User: The target is a phage head-tail joining protein from Eubacteriales.

Target sequence: MNPGELRHRIEVWGKEQIETELEEMDFIDSKLKTIWASIIPQTGNLQKGQVETILTNTTHKIICRYSAAKDITSDMYIKFRGQRFDIKYILNPYFKNELLEIFVEQVIE

Starting minibinder: QSQAIAELEEQTDELEAQSDALMDQLMKAQGGQGGPAAYARYLQLDREIDEVQEELNRNIRQQNRLRRRLRRRRQQ

In silico complex, binder last:
Amino acid sequence: MNPGELRHRIEVWGKEQIETELEEMDFIDSKLKTIWASIIPQTGNLQKGQVETILTNTTHKIICRYSAAKDITSDMYIKFRGQRFDIKYILNPYFKNELLEIFVEQVIE
Amino acid sequence: QSQAIAELEEQTDELEAQSDALMDQLMKAQGGQGGPAAYARYLQLDREIDEVQEELNRNIRQQNRLRRRLRRRRQQ
Repeated sequence: MNPGELRHRIEVWGKEQIETELEEMDFIDSKLKTIWASIIPQTGNLQKGQVETILTNTTHKIICRYSAAKDITSDMYIKFRGQRFDIKYILNPYFKNELLEIFVEQVIE
Repeated sequence: QSQAIAELEEQTDELEAQSDALMDQLMKAQGGQGGPAAYARYLQLDREIDEVQEELNRNIRQQNRLRRRLRRRRQQ
């Protein structure tokens, strides 16, 4: 995938551990970073091959630079233009550490 | 203290503009002909984008820290 098509800035959100005033540890959701990405709708019911059958619950594929996203894990989520996307699966399809594919499900309401 | 957050948000806008310009240049470098000079420019731009993104990440973490402090003060 050509990085020149990464034209959207998206937000990566996740839990941050904080220490409360009572010296207790807690977690809150915070924006962790923004990254450049491509967001590609998947029709959700298209099947072109065997790999796509394991991704039937995804609504979008996000493509981003490896260096920007190598620390993203599936317990994080994406926000873009007021929409939330839960991360389902992360692939490094070329093993060259240049691009990552993040498969997400858009949260409706 | 809300002044500090506003300043960080202003810096975020500037850094995002820098990132936009660098990404546009990166896209043009990828569209050019190959060769050692083109590849060297791509690598330089990739590093510059990473540096700007790291500064953005630090900025975001600082904003998160300041907002948490303000929320605690308002609640007690």

Expert: All structures here are predicted, and every verdict on binding is computed from them rather than measured.

User: In the first trial, what does D46N/D50N/Q53A/Q76H do to the binder?

Expert: It underperforms the starting design in silico. In that parent, D46 and D50 on helix 2 form salt bridges with target R65, D50 hydrogen-bonds to target S67, and Q53 bonds to the backbone of target T34. Q76 only grazes the target. The variant cannot be placed reliably, so the lost charges and hydrogen bond are only suspects.

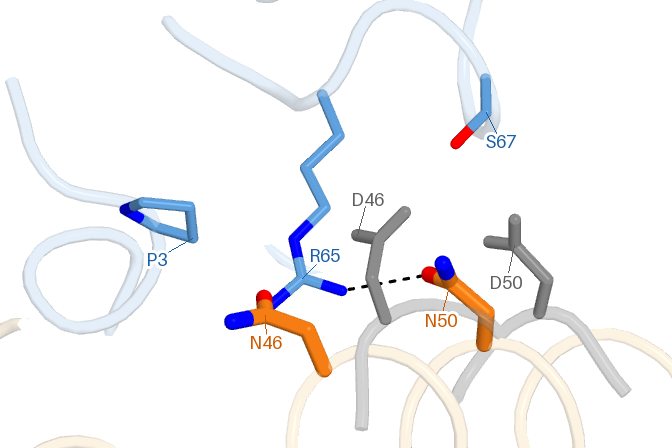
D50N and D46N near target P3, R65 and S67, with old side chains gray, new ones orange and target residues blue. Each close-up shows one of several predicted models, with close polar atoms joined by dashes; the description keeps to bonds found in a majority of the models.

User: What about R72N?

Expert: Computed binding is about unchanged, so the parent stays. R72, late in helix 2, only brushes target E19 and E21, and asparagine makes no lasting contact. The arginine's charge apparently adds little.

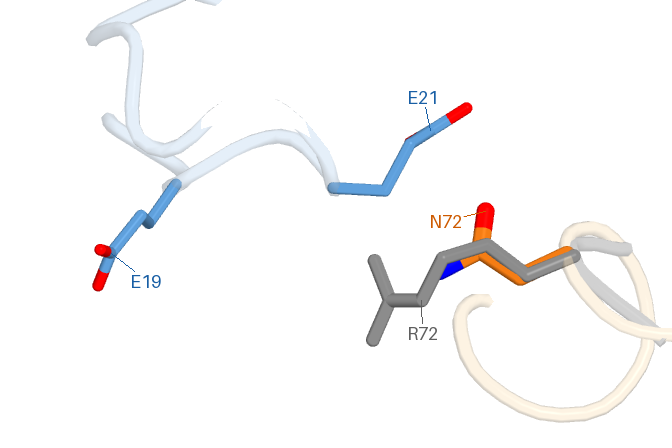
R72N beside target E19 and E21.

User: How does D50S/L56Y/I60F/R71E fare?

Expert: It scores below the parent, with no dependable placement. The parent's I60 lies against target K31 and K33, L56 skims target T34, and R71 has no regular partner. Aromatic rings may crowd that strand, but D50 also loses its charge, so the cause is unresolved.

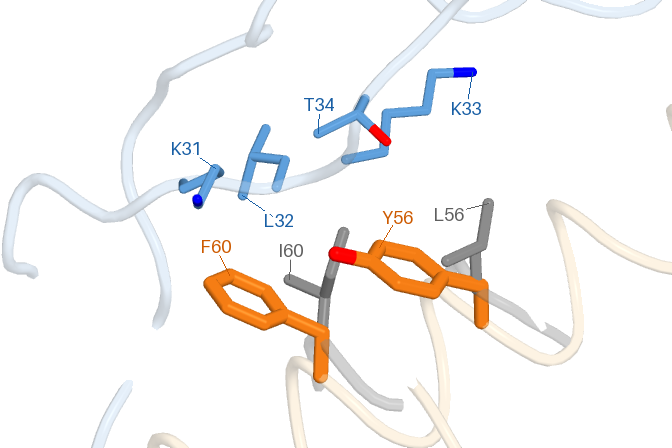
I60F and L56Y beside target K31, L32, K33 and T34.

User: And D50M alone?

Expert: This comes out far ahead in the prediction and becomes the parent. Methionine gives up aspartate's salt bridge to target R65 and hydrogen bond to S67, meeting both only lightly. Elsewhere, binder L26 gains contact with target G4, and Q53 gains hydrogen bonds to target T34 and W36. The helices may settle better, since methionine's own contacts don't explain the gain.

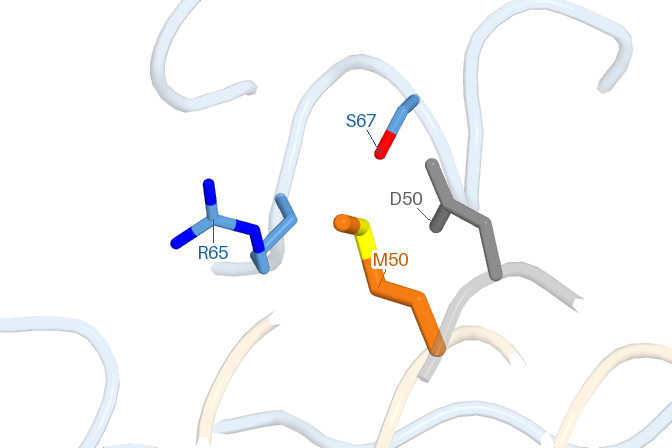
D50M near target R65 and S67.

User: What happens with E16V in the binder?

Expert: Computed binding goes down. On helix 1, glutamate rests against target R9 and forms a salt bridge with it. Valine still touches R9 and makes a hydrogen bond through its backbone, but cannot pair with the charge, which probably accounts for the drop.

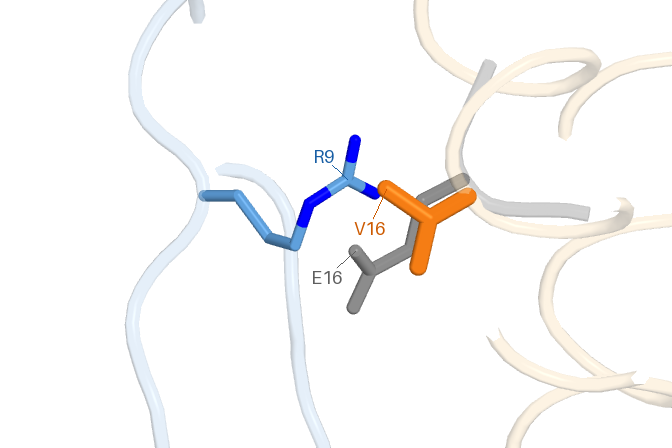
E16V next to target R9.

User: What does E16R/D20L/M50G/R72N give?

Expert: It falls far behind the parent in the prediction, and its position on the target is uncertain. Binder E16 and D20 both paired with target R9; the mutations remove those acids and introduce a like charge. Glycine at 50 could also loosen helix 2. None of these effects is isolated.

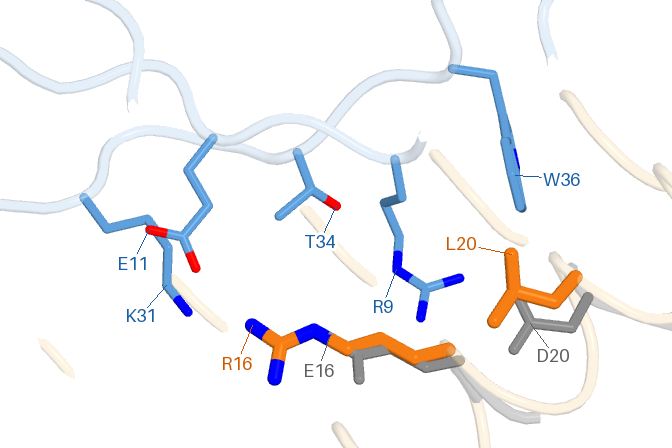
E16R and D20L, overlaid on the parent's pose, with target R9, E11, K31, T34 and W36.

User: How about N64Q?

Expert: It is expected to be a much weaker binder. Asparagine on helix 2 hydrogen-bonds to the backbone of target K31, and so does glutamine, so the contacts don't explain the loss. Perhaps the longer side chain keeps that bond only at a cost to the fit.

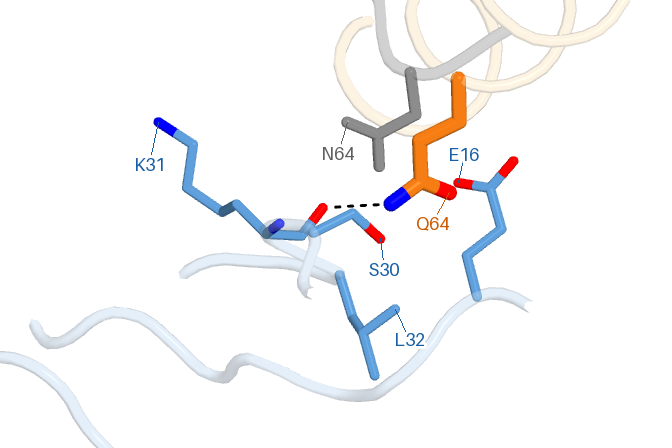
N64Q among target E16, S30, K31 and L32.

User: What is the effect of L26N?

Expert: It scores level with the parent, which is retained. Leucine on helix 1 leans against target P3 and G4, whereas asparagine has no persistent contact. That nonpolar touch seems dispensable.

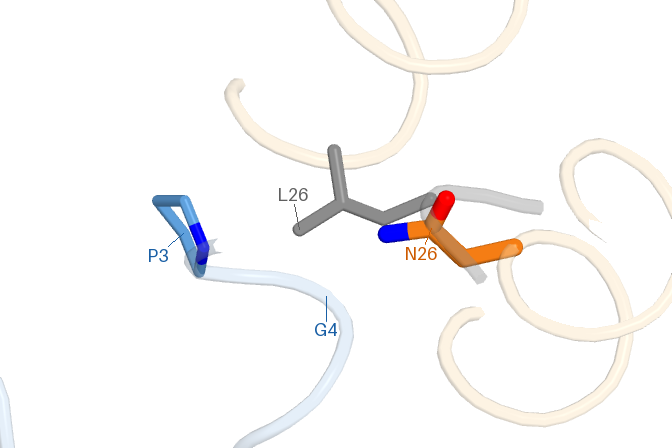
L26N near target P3 and G4.

User: And L26M/M27Q/Q53T/R68K?

Expert: This outperforms the parent in silico, and all four mutations carry forward. M26 touches target G4 but not P3. Q27 keeps the old methionine's contact with target R7 and adds a hydrogen bond to the G4 backbone. T53 loses glutamine's bonds to target T34 while still bonding to and resting against W36. K68 preserves the salt bridge with target E16 and also lies against it.

Meanwhile, binder I49 gains contact with target W36, and S19 loses its hydrogen bond to it. No single mutation can take the credit.

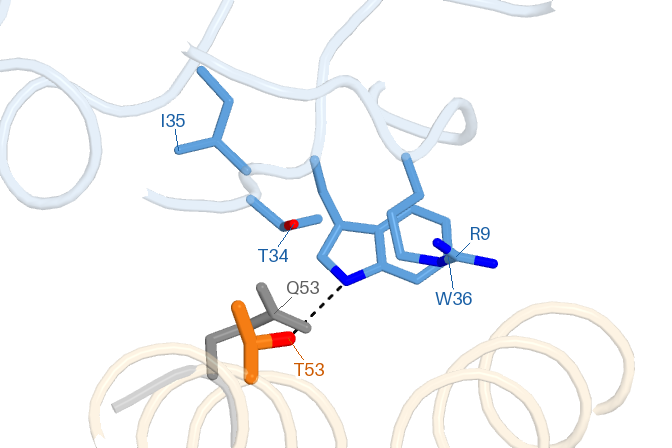
Q53T with target R9, T34, I35 and W36.

User: What comes of E16R/D20S/D46E/N64T?

Expert: Computed binding drops sharply, leaving no trustworthy pose. Both binder acids facing target R9 are gone. Glutamate lengthens the side chain that met target P3 and R65, and threonine may not reach the target K31 backbone as asparagine did. Any of these could contribute.

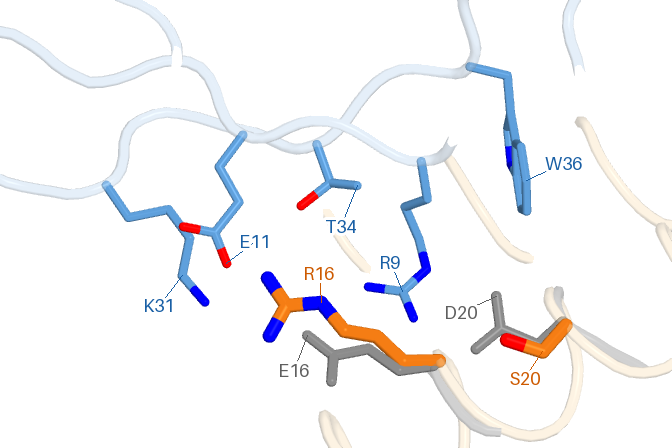
E16R and D20S, superimposed on the parent's pose, with target R9, E11, K31, T34 and W36.

User: How does E16D/D46N/L56E/I60M compare?

Expert: It scores far below the parent and cannot be positioned with confidence. Aspartate shortens the reach toward target R9, and asparagine removes the charge facing target R65. L56, which lay against target T34, becomes charged, while I60, against target K31 and K33, becomes more flexible. Their separate costs are unknown.

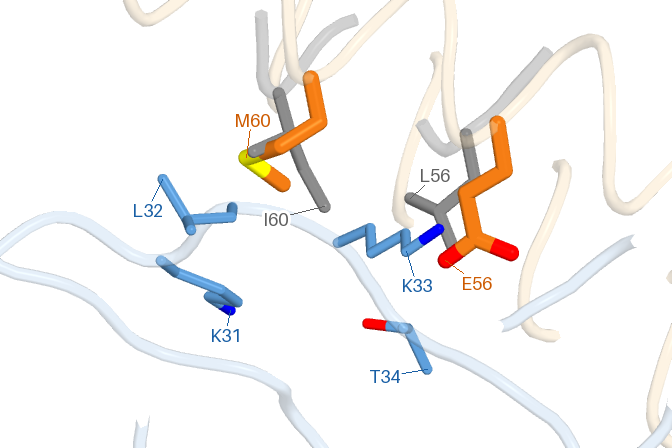
I60M and L56E alongside target K31, L32, K33 and T34.

User: What about Y42H/N57Y/K68M/R71L?

Expert: The prediction puts it far behind, without a settled arrangement. In the parent, Y42 covers target P3 and G4 and bonds to the G4 backbone, while N57 touches target K33 and bonds to the T34 backbone. K68 pairs with target E16, and R71 rests on target I18. Methionine cannot keep the salt bridge, and the new rings may not reproduce the hydrogen bonds.

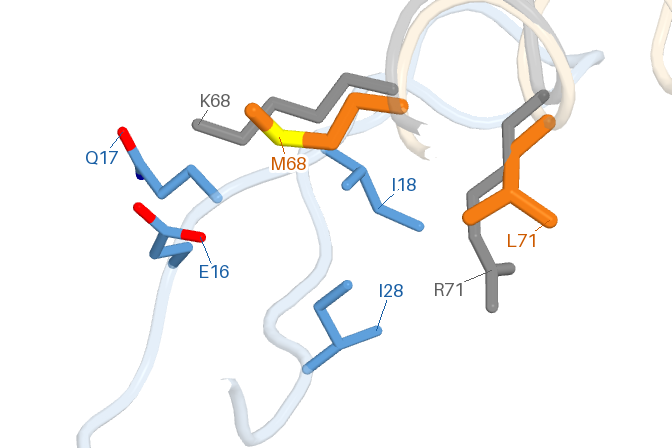
K68M and R71L near target E16, Q17, I18 and I28.

User: And E16W/D46W/N64H/Q75Y?

Expert: It underperforms heavily in silico, and the modelled placement is unreliable. Tryptophans replace acids that paired with target R9 and R65, and histidine replaces the amide bonded to the target K31 backbone. Q75 had no stable contact. Lost charge pairing and added bulk are both plausible causes.

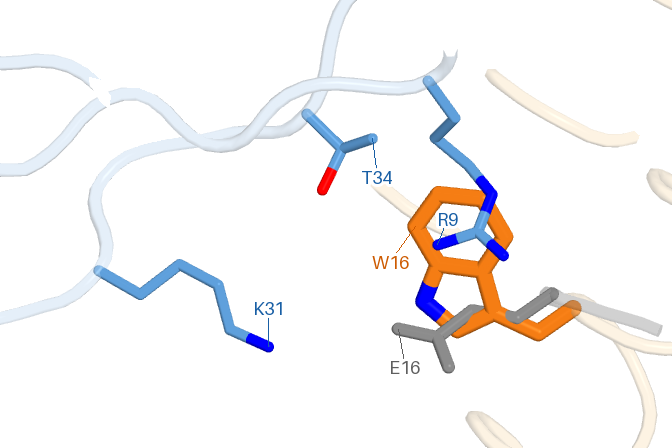
E16W, laid onto the parent's pose, with target R9, K31 and T34.

User: What does G35D do?

Expert: Computed binding holds steady, and the parent stays. Position 35 is in the loop between the binder's helices, where neither glycine nor aspartate engages the target consistently.

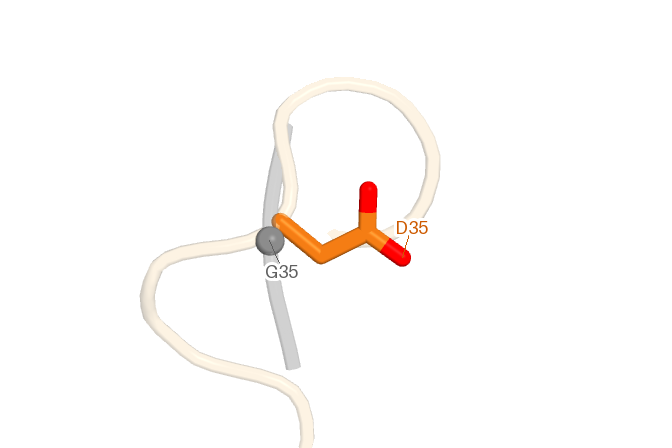
G35D, with no target residue close enough to draw.

User: How does T53Y/N57Q/R71T/Q75K turn out?

Expert: A much weaker binder is predicted, with no clear pose. Tyrosine may be too large where T53 nestled against target W36, and glutamine may misalign the bond N57 made to the target T34 backbone. Threonine shortens the side chain that reached target I18, while Q75 had no contact to lose. The blame cannot be apportioned.

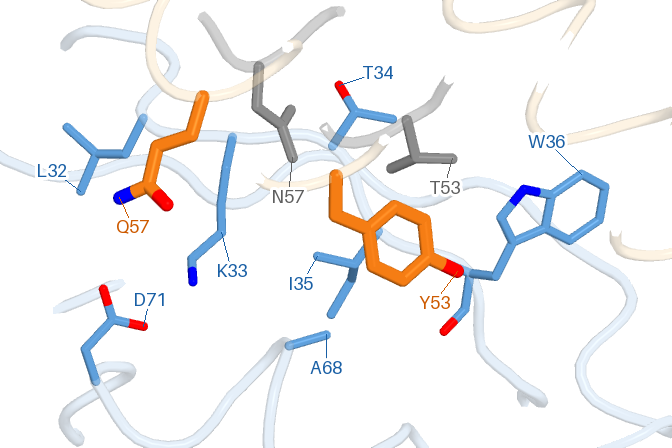
T53Y and N57Q with target L32, K33, T34, I35, W36, A68 and D71.

User: What happens with M50Q/T53S/N64K/Q75N?

Expert: It comes out behind in the prediction. Q50 lies more closely against target R65, and N75 gains a bond to the target E19 backbone. However, S53 loses threonine's hold on target W36, and K64 only skims the area around target K31, without the backbone bond. Binder L56 also leaves target T34, and K68 leaves target E16. The losses along helix 2 seem to outweigh the gains.

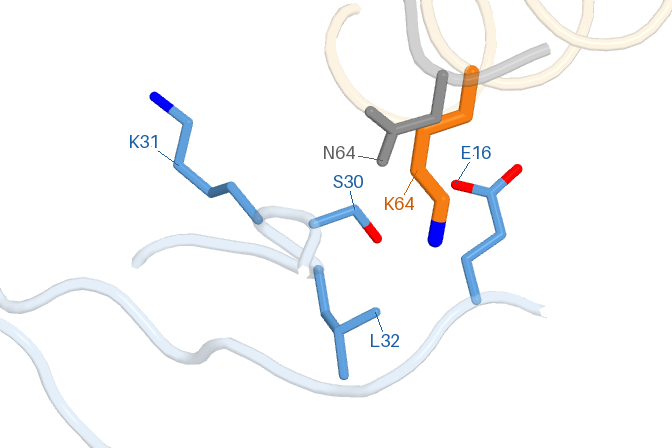
N64K near target E16, S30, K31 and L32.

User: And Q1S?

Expert: It ties with the parent in silico and is not kept. Neither glutamine nor serine at the binder's N-terminus stays in touch with the target.

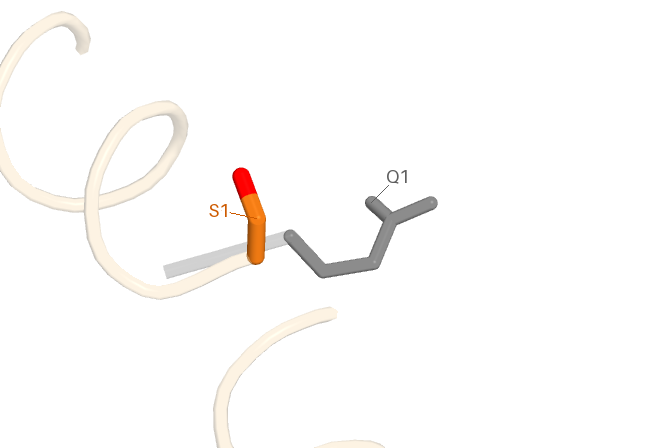
Q1S, with no target residue near enough to show.

User: What about M26D?

Expert: It scores below the parent. Methionine rests against target G4, and aspartate loses that contact. Asparagine also lost contact here, in an earlier parent, at no clear cost, so the negative charge may be the difficulty.

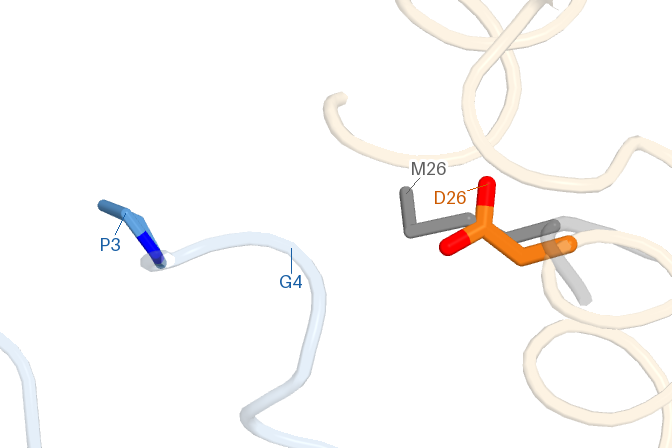
M26D near target P3 and G4.

User: Which design is best overall, and what does this target want?

Expert: The best carries L26M/M27Q/D50M/Q53T/R68K. It is expected to be a far stronger binder than the start, and its interface is confidently predicted.

Final sequence: QSQAIAELEEQTDELEAQSDALMDQMQKAQGGQGGPAAYARYLQLDREIMEVTEELNRNIRQQNRLRKRLRRRRQQ

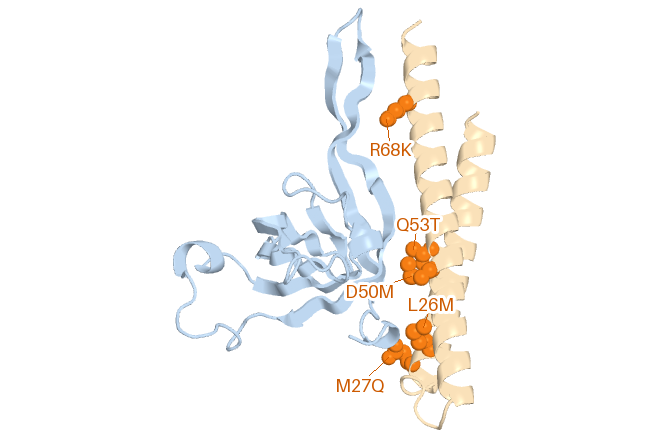
The final complex, target pale blue and binder pale orange, with side chains that differ from the start as orange spheres.

The predictions favor an acid at binder position 16, facing target R9, and asparagine at 64, bonded to the target K31 backbone. Methionine at 50 is strongly preferred to aspartate, despite the lost salt bridge.

Other preferences rest on contacts and combined mutations, so they are less certain. The binder's D20, D46 and K68 supply opposite charges to target R9, R65 and E16. Its Q27 and Y42 bond to the target G4 backbone, and N57 to that of T34. Binder S19, M23, I49 and the small, polar T53 surround target W36, while nonpolar L56 and I60 lie along the target strand from K31 to T34.

Binder positions 1, 35 and 72 tolerate the mutations tried. The predictions argue against removing the charge at 16, lengthening the amide at 64 or placing aspartate at 26, and, more tentatively, against adding bulky rings along the contact face of helix 2.